Engineer: What surface does the binder cover on this bacterial 8-oxodGTP nucleoside triphosphatase?

Analyst: Several strands rich in aromatic side chains, the lysine-bearing start of a helix, and a stretch near the C-terminus. All structures and binding effects here are computed predictions, not measurements.

Engineer: The target sequence is MKKRIEATLIYLMDNDQVLMLERVKKQGDIHIGKWNGLGGKVELGESIKKCAIRELKEESGLSAEYFDFAGHITFPGFDKHGNDWSVYVFRAYGPSGEMIECDEGELSWVSRDDILSLNLWEGDKHFIPYVLSNKTFFGEFCYQSGELSSYTLDFADYLSGKDLN

The starting minibinder, our first incumbent, is MSEEEKELLKEVEELLEEILEGPENAEEVSELVERLLEKMEELLKKGGDKEEAAKILSRIIRYLSNSAEFFSDPMEKVIKFFRKLRR

Modelled complex:
Amino acid sequence: MKKRIEATLIYLMDNDQVLMLERVKKQGDIHIGKWNGLGGKVELGESIKKCAIRELKEESGLSAEYFDFAGHITFPGFDKHGNDWSVYVFRAYGPSGEMIECDEGELSWVSRDDILSLNLWEGDKHFIPYVLSNKTFFGEFCYQSGELSSYTLDFADYLSGKDLN
Amino acid sequence: MSEEEKELLKEVEELLEEILEGPENAEEVSELVERLLEKMEELLKKGGDKEEAAKILSRIIRYLSNSAEFFSDPMEKVIKFFRKLRR
């Protein structure tokens, strides 16, 4: 039976910079050479927000003062097992703590102006502008053989992140 | 607005109020969301205002996203409905 994988994706903000992960350390990683936000799979019995908090801490050593729901994106049949992915995206603010080395790659603070120049998944180039502009977005991104084949993306002005805080 | 539409909207608003009161049980939240979406579907079939529906759904999304018990099932159902409404 095909599984649906639930996951979180976090963009930690510090002024004009965003914490990004360059995936360079794992062999066989389909993300190798790509830059991502931080994140991971939701564990059994774990709430989505608790997952976002845990993944940020595990991957970066950092905590955030608050998390703002940015959107929800799906990736049908994304992984090598044909599983669907359901990803909840957060903006996080007020970083604290000391950054650690991440086993999955290299962490870097990247200026908002530079993010779209990074080697991103093509679909990320479409939704990251909404992350950066405090819009709430909902999307579906279909990849075939590592290339974006189609996508849908909607946003809702009355769900902006500024109104949540 | 017809009397039937007024009654459906009132039922939707009552369910919304119950959701926003913050039930802690995930099954209860999911059940309330499903009931609200069912009534919303009926309201829209009778010519209900899509923009008002979007505002109600947005309030639910905002509430669910801020809840300490952010559970994916009710959230995903509301998002799916919202996307269909906006198409």
């Amino acid at each position: 039976m095909k599984k649906r994988i639930e996951a979180t994706l976090i963009y930690l903000m510090d002024n004009d910079q965003v914490l990004m992960l360059e995936r360079v350390k794992k062999q066989g990683d389909i993300h190798i050479g790509k830059w991502n936000g931080l994140g991971g799979k939701v564990e059994l019995g774990e709430s989505i927000k608790k997952c976002a908090i845990r993944e940020l801490k595990e991957e970066s050593g950092l905590s955030a003062e608050y998390f703002d729901f940015a959107g929800h994106i799906t990736f049908p049949g994304f992984d090598k097992h044909g599983n669907d992915w359901s990803v909840y995206v957060f903006r996080a603010y007020g970083p604290s703590g000391e950054m650690i080395e991440c086993d999955e790659g290299e962490l870097s603070w990247v200026s908002r102006d530079d993010i779209l120049s990074l080697n991103l998944w093509e679909g990320d180039k479409h939704f990251i502008p909404y992350v950066l502009s405090n819009k709430t977005f909902f999307g579906e991104f279909c990849y075939q053989s590592g290339e974006l084949s189609s996508y849908t993306l909607d946003f809702a002005d009355y769900l902006s992140g500024k109104d949540l805080n | 607005m017809s009397e039937e539409e007024k009654e459906l909207l009132k039922e939707v608003e009552e369910l919304l109020e119950e959701i926003l009161e913050g039930p802690e049980n995930a099954e209860e939240v999911s059940e309330l969301v499903e009931r609200l979406l069912e009534k919303m579907e009926e309201l829209l079939k009778k010519g209900g205002d899509k923009e008002e529906a979007a505002k109600i759904l947005s309030r639910i999304i905002r509430y669910l996203s801020n809840s300490a018990e952010f559970f994916s099932d009710p959230m995903e159902k509301v998002i799916k409905f919202f996307r269909k409404l906006r198409r």

What happens with S67N in the binder's loop and S72M in helix 4?

Analyst: The modelled interface deteriorates sharply. Binder S72 hydrogen-bonds to target E6 and Y88; methionine keeps neither bond. N67 finds no steady partner, the pose shifts, and binder F70 loses much of its packing.

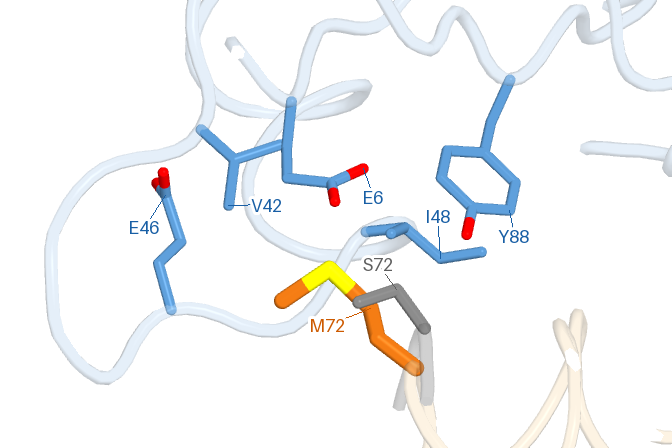
S72M near target E6, I48 and Y88, with the old side chain gray, the new orange and target residues blue. In every panel, a dashed line is a polar contact in that particular model; some don't hold up in repeat predictions, and the text doesn't count them.

Engineer: And S58L in helix 3, with S72V and R83K in helix 4?

Analyst: The modelled interface deteriorates. Valine also drops the hydrogen bonds at 72. Binder R83 hydrogen-bonds to target T152 and forms a salt bridge with D154, whereas lysine only rests against target F138. L58 trades target L159 for F138 as the pose moves.

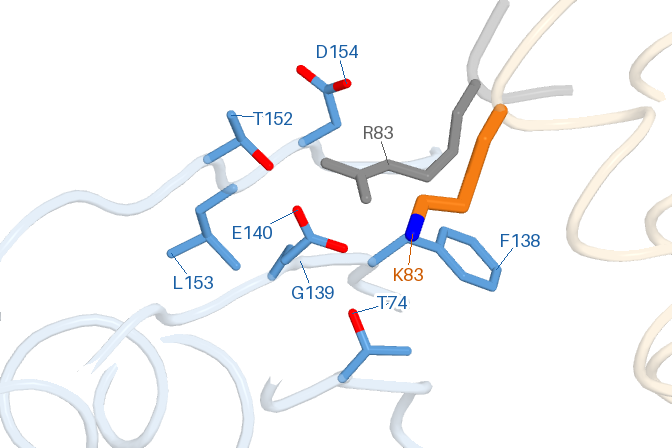
R83K near target F138, T152 and D154.

Engineer: What about D73E and E76N in helix 4?

Analyst: Again the modelled interface deteriorates. Binder 73 has no steady contact either way. At 76, a salt bridge to target R4 becomes a hydrogen bond, and packing on target H72 disappears, which may contribute. Binder S72 also releases target E6.

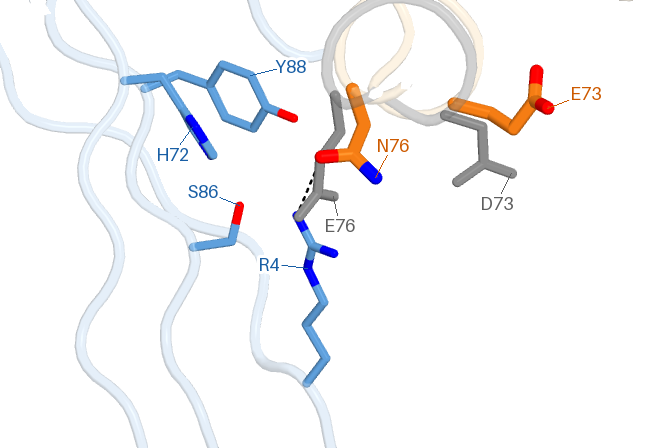
D73E and E76N near target R4 and H72.

Engineer: How do S58R, I79V and R83I fare?

Analyst: They bring a steep deterioration of the modelled interface. R58 bonds to the backbone of target A156, and V79 in helix 4 still touches target H72 and F138. But isoleucine cannot replace arginine's polar contacts at 83, and the pose shifts.

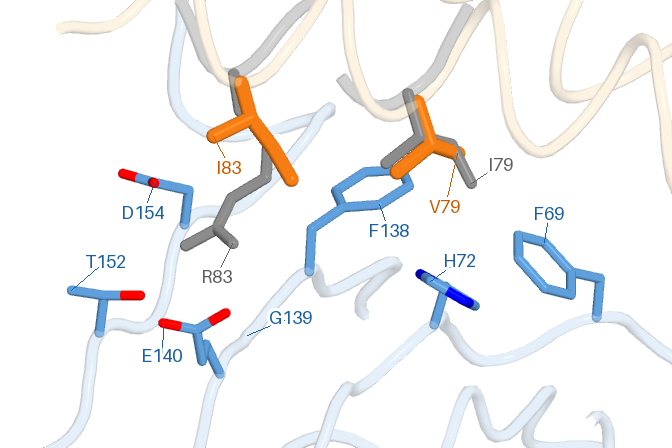
I79V and R83I near target H72, F138 and D154.

Engineer: Suppose the variant combines F71P in the loop with I79L and R83K.

Analyst: The modelled interface deteriorates badly. L79 loses target F138, and K83 again misses target T152 and D154. Binder 71 has no steady contact, though proline could constrain the loop.

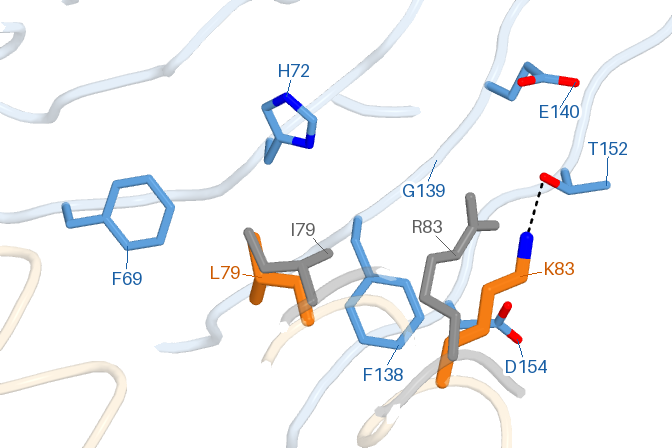
I79L and R83K near target H72, F138 and D154.

Engineer: What follows from S58F, F70N and E76Y?

Analyst: The modelled interface improves, and this variant becomes the incumbent. Binder S58 touches only target L159; the larger phenylalanine adds T136, F138 and A156, plausibly filling a mostly hydrophobic patch. In the loop, N70 gives up phenylalanine's contacts around target I48 and bonds to the backbone of target E46. Y76 loses the salt bridge but lies against target R4 and H72. Binder R62 and N66 gain polar contacts with target D68 and K49, respectively. No single mutation can take the credit.

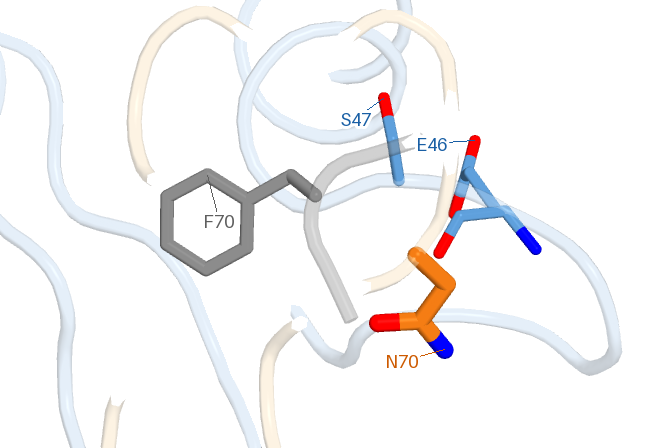
F70N near target E46 and S47, with the old binder laid onto the new pose.

Engineer: From there, what do N70L, R83T and R86P do?

Analyst: The modelled interface deteriorates. Each removes a hydrogen bond: binder 70 to target E46, 83 to target T152, and 86 to the backbone of target F155. Proline may also disturb the end of helix 4.

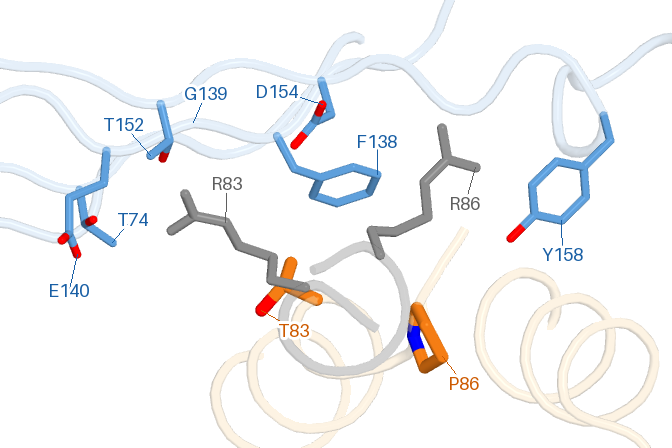
R83T and R86P near target F138, T152 and Y158.

Engineer: And F58Y, R59K and N70Q?

Analyst: The modelled interface is essentially unchanged, so the incumbent stays. Y58 hydrogen-bonds to target T136 and exchanges target F138 and A156 for Y158 and L164, suggesting that either ring fits. Q70 still touches target E46, without the hydrogen bond, and binder 59 has no steady partner.

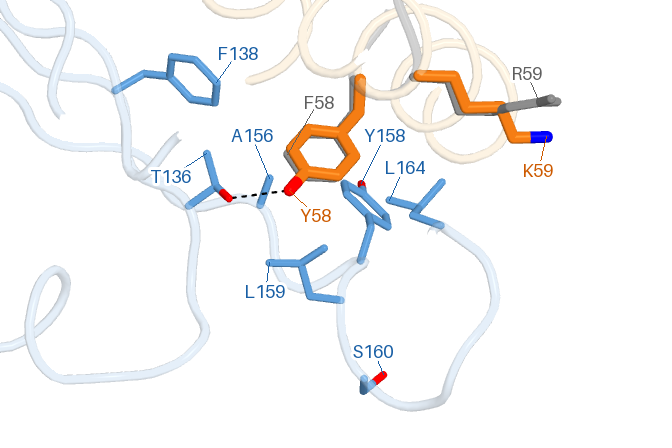
F58Y and R59K near target T136, Y158 and L164.

Engineer: How about Y76M, I79S and R86I, all in helix 4?

Analyst: A large deterioration of the modelled interface follows. M76 leaves target R4, and I86 loses the bond to target F155. S79 gains a hydrogen bond to target H72 but offers much less nonpolar surface to target F138, a likely cost.

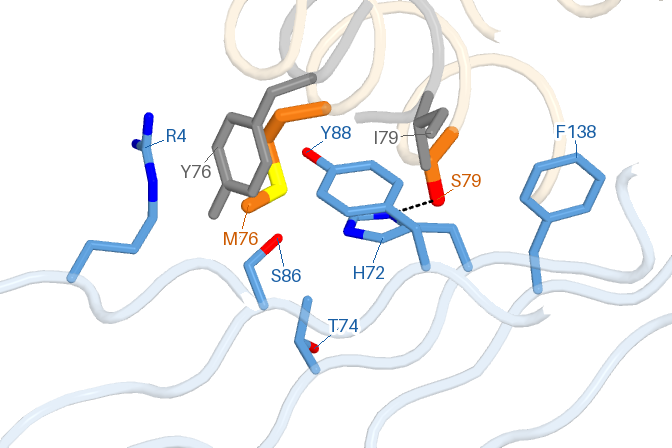
Y76M and I79S near target R4, H72 and F138.

Engineer: What about A68L in the loop, with I79A?

Analyst: The modelled interface deteriorates steeply. A79 keeps isoleucine's partners but probably fills the space poorly. L68 switches its backbone bond from target K50 to S47, while neighbouring binder N66 and S67 lose their hydrogen bonds.

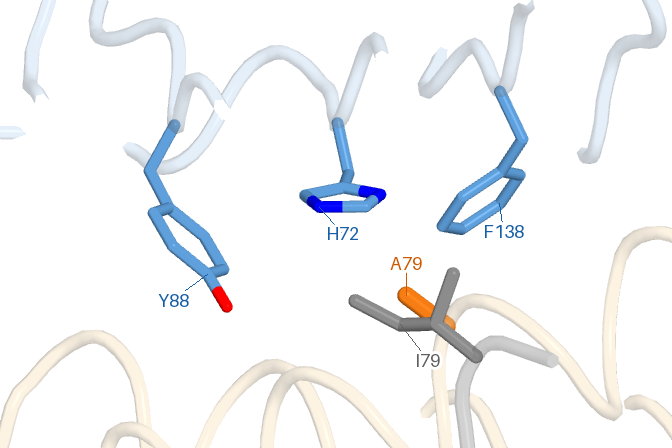
I79A near target H72, Y88 and F138.

Engineer: What if N66E, at the end of helix 3, accompanies A68E?

Analyst: The modelled interface holds level. E68 forms a salt bridge with target K50 but loses its backbone bond, and E66 only grazes target K49, where asparagine makes a hydrogen bond. Gains and losses may cancel.

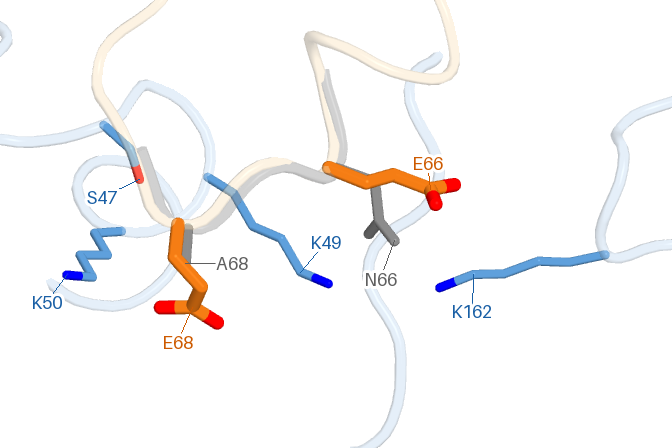
N66E and A68E near target K49 and K50.

Engineer: And N66E with E17R in helix 1?

Analyst: There is no real change in the modelled interface. Binder 17 has no steady target contact. E66 now forms a salt bridge with target K49, apparently worth no more than the hydrogen bond it replaces.

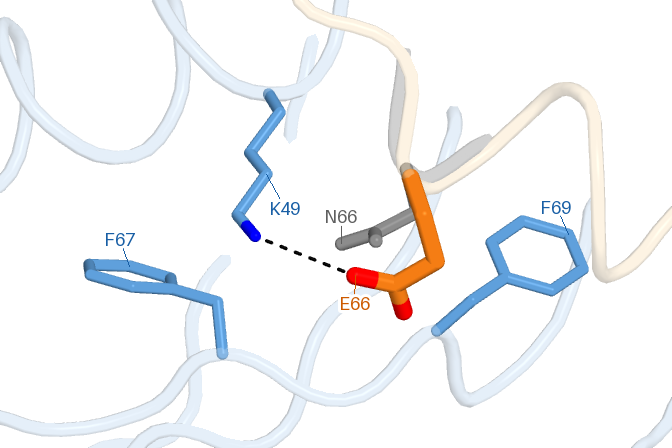
N66E near target K49, F67 and F69.

Engineer: How does the variant with E51D, M75E and R86S compare?

Analyst: Its modelled interface deteriorates. The shorter D51 in helix 3 loses its hydrogen bond to target Y158, and S86 loses the one to target F155. In helix 4, M75 lies against target F69 and Y88; glutamate keeps only Y88, its charge probably ill suited to aromatic surroundings.

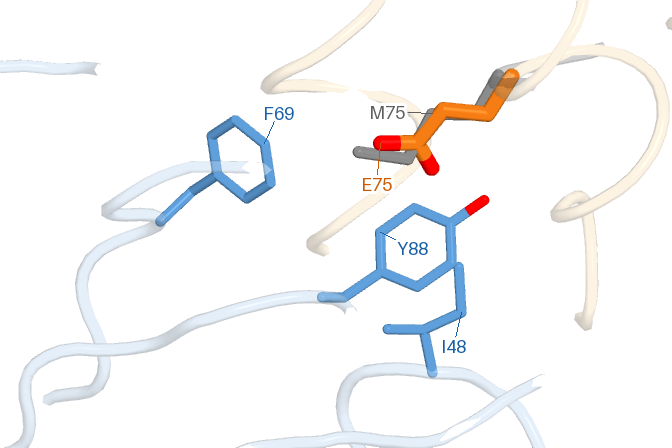
M75E near target I48, F69 and Y88.

Engineer: What about A54V and I61L in helix 3, plus S72D?

Analyst: The modelled interface deteriorates markedly. V54 leaves target Y158, while L61 keeps target F69 and F138. D72 bonds to the backbone of target I48 instead of to E6, whose negative charge may repel it. The pose shifts and several loop contacts go.

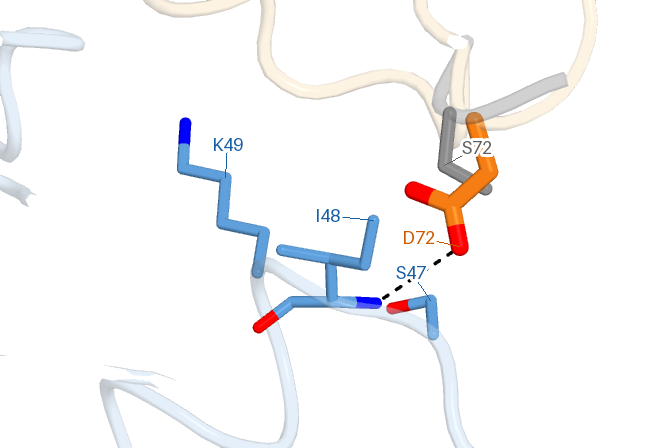
S72D near target S47, I48 and K49, with the old binder laid onto the new pose.

Engineer: And S65A in helix 3, with N70E?

Analyst: The modelled interface stays much the same. Alanine touches target F69 as serine does, so the hydroxyl seems dispensable. E70 remains against target E46 and S47 without asparagine's hydrogen bond. Binder N66 and S72 also lose hydrogen bonds, at no evident net cost.

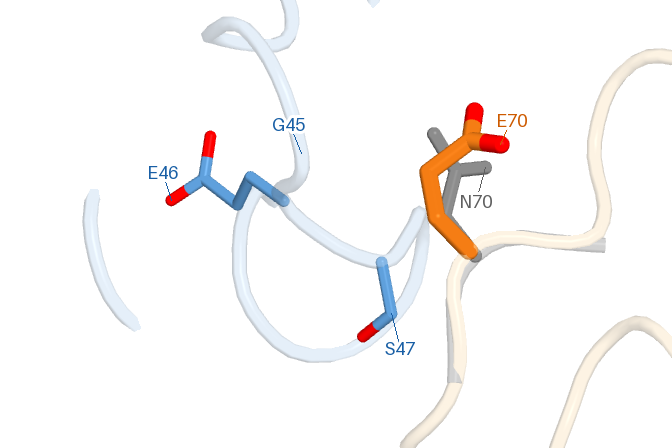
N70E near target G45, E46 and S47.

Engineer: What happens when A54V is paired with R83K?

Analyst: The modelled interface deteriorates. V54 keeps target Y158 here, but K83 only brushes target F138 and G139 and misses T152. Binder R86 also releases target F155. Positive charge alone seems insufficient at 83.

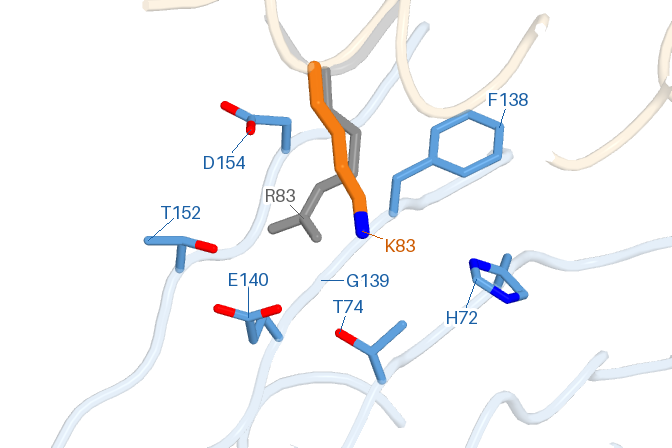
R83K near target F138, G139 and T152.

Engineer: And K55F in helix 3, with R83Y?

Analyst: The deterioration of the modelled interface is large. F55 moves from target Y158 to K162 and L164. Y83 loses target T152 but hydrogen-bonds to target H72 and G139, while binder N66 releases target K49. These contacts do not readily explain so large a drop.

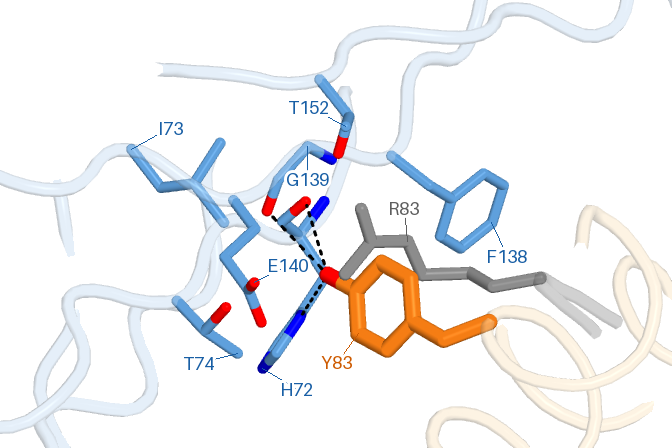
R83Y near target H72, F138 and G139.

Engineer: What about N66Q with A68E?

Analyst: The modelled interface improves, making this variant the incumbent. Q66 keeps the hydrogen bond to target K49, packs against it, and reaches the backbone of target F67. E68 adds a salt bridge to target K50 while retaining its backbone bond. The N66E and A68E variant differs only at 66 and holds level, so glutamine appears to matter, perhaps because its amide can donate hydrogen bonds and is longer than asparagine's side chain. Whether it needs E68 is unresolved.

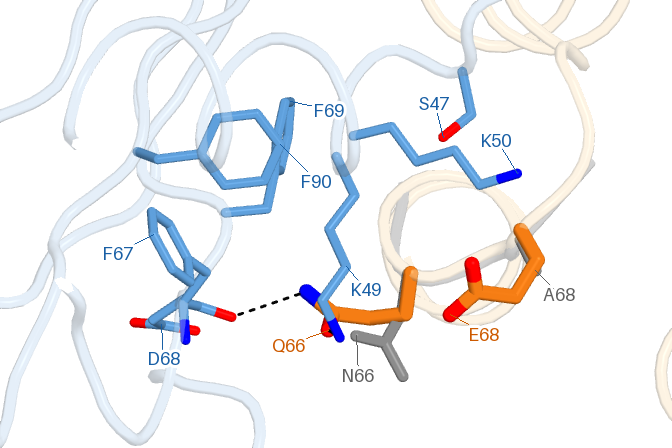
N66Q and A68E near target K49, K50 and F67.

Engineer: Which design is best overall?

Analyst: This incumbent, carrying S58F, N66Q, A68E, F70N and E76Y. Its modelled interface is confidently predicted and greatly improved over the start.

Its sequence is MSEEEKELLKEVEELLEEILEGPENAEEVSELVERLLEKMEELLKKGGDKEEAAKILFRIIRYLSQSEENFSDPMYKVIKFFRKLRR

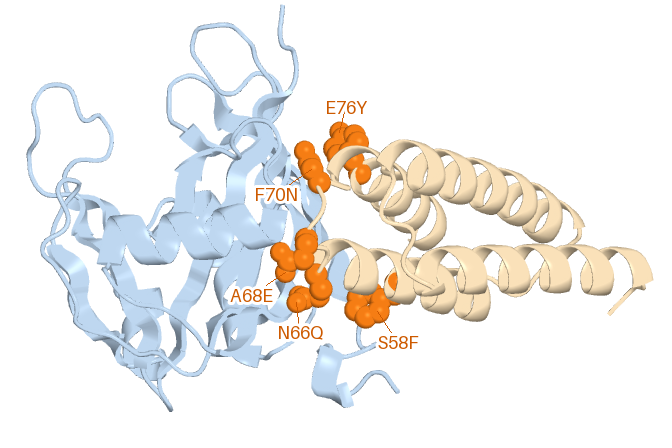
The final complex, with the target pale blue, the binder pale orange and the mutated side chains as orange spheres.

Engineer: So what does this target want from a binder?

Analyst: The predictions favor a nonpolar core: an aromatic ring at binder 58 near target T136 and A156, with binder I61, M75, I79 and F82 covering target F69, Y88 and F138. Around it, they favor serine at 72 for target E6, tyrosine at 76 against target R4 and H72, and arginine at 83 for target T152 and D154. Glutamine at 66 and glutamate at 68 suit target K49 and K50, while 70 tolerates several polar side chains.

They discourage replacing binder S72, I79 or R83, even conservatively, or putting a charge at 75. Those mutations always come with others, so their individual costs remain inferences.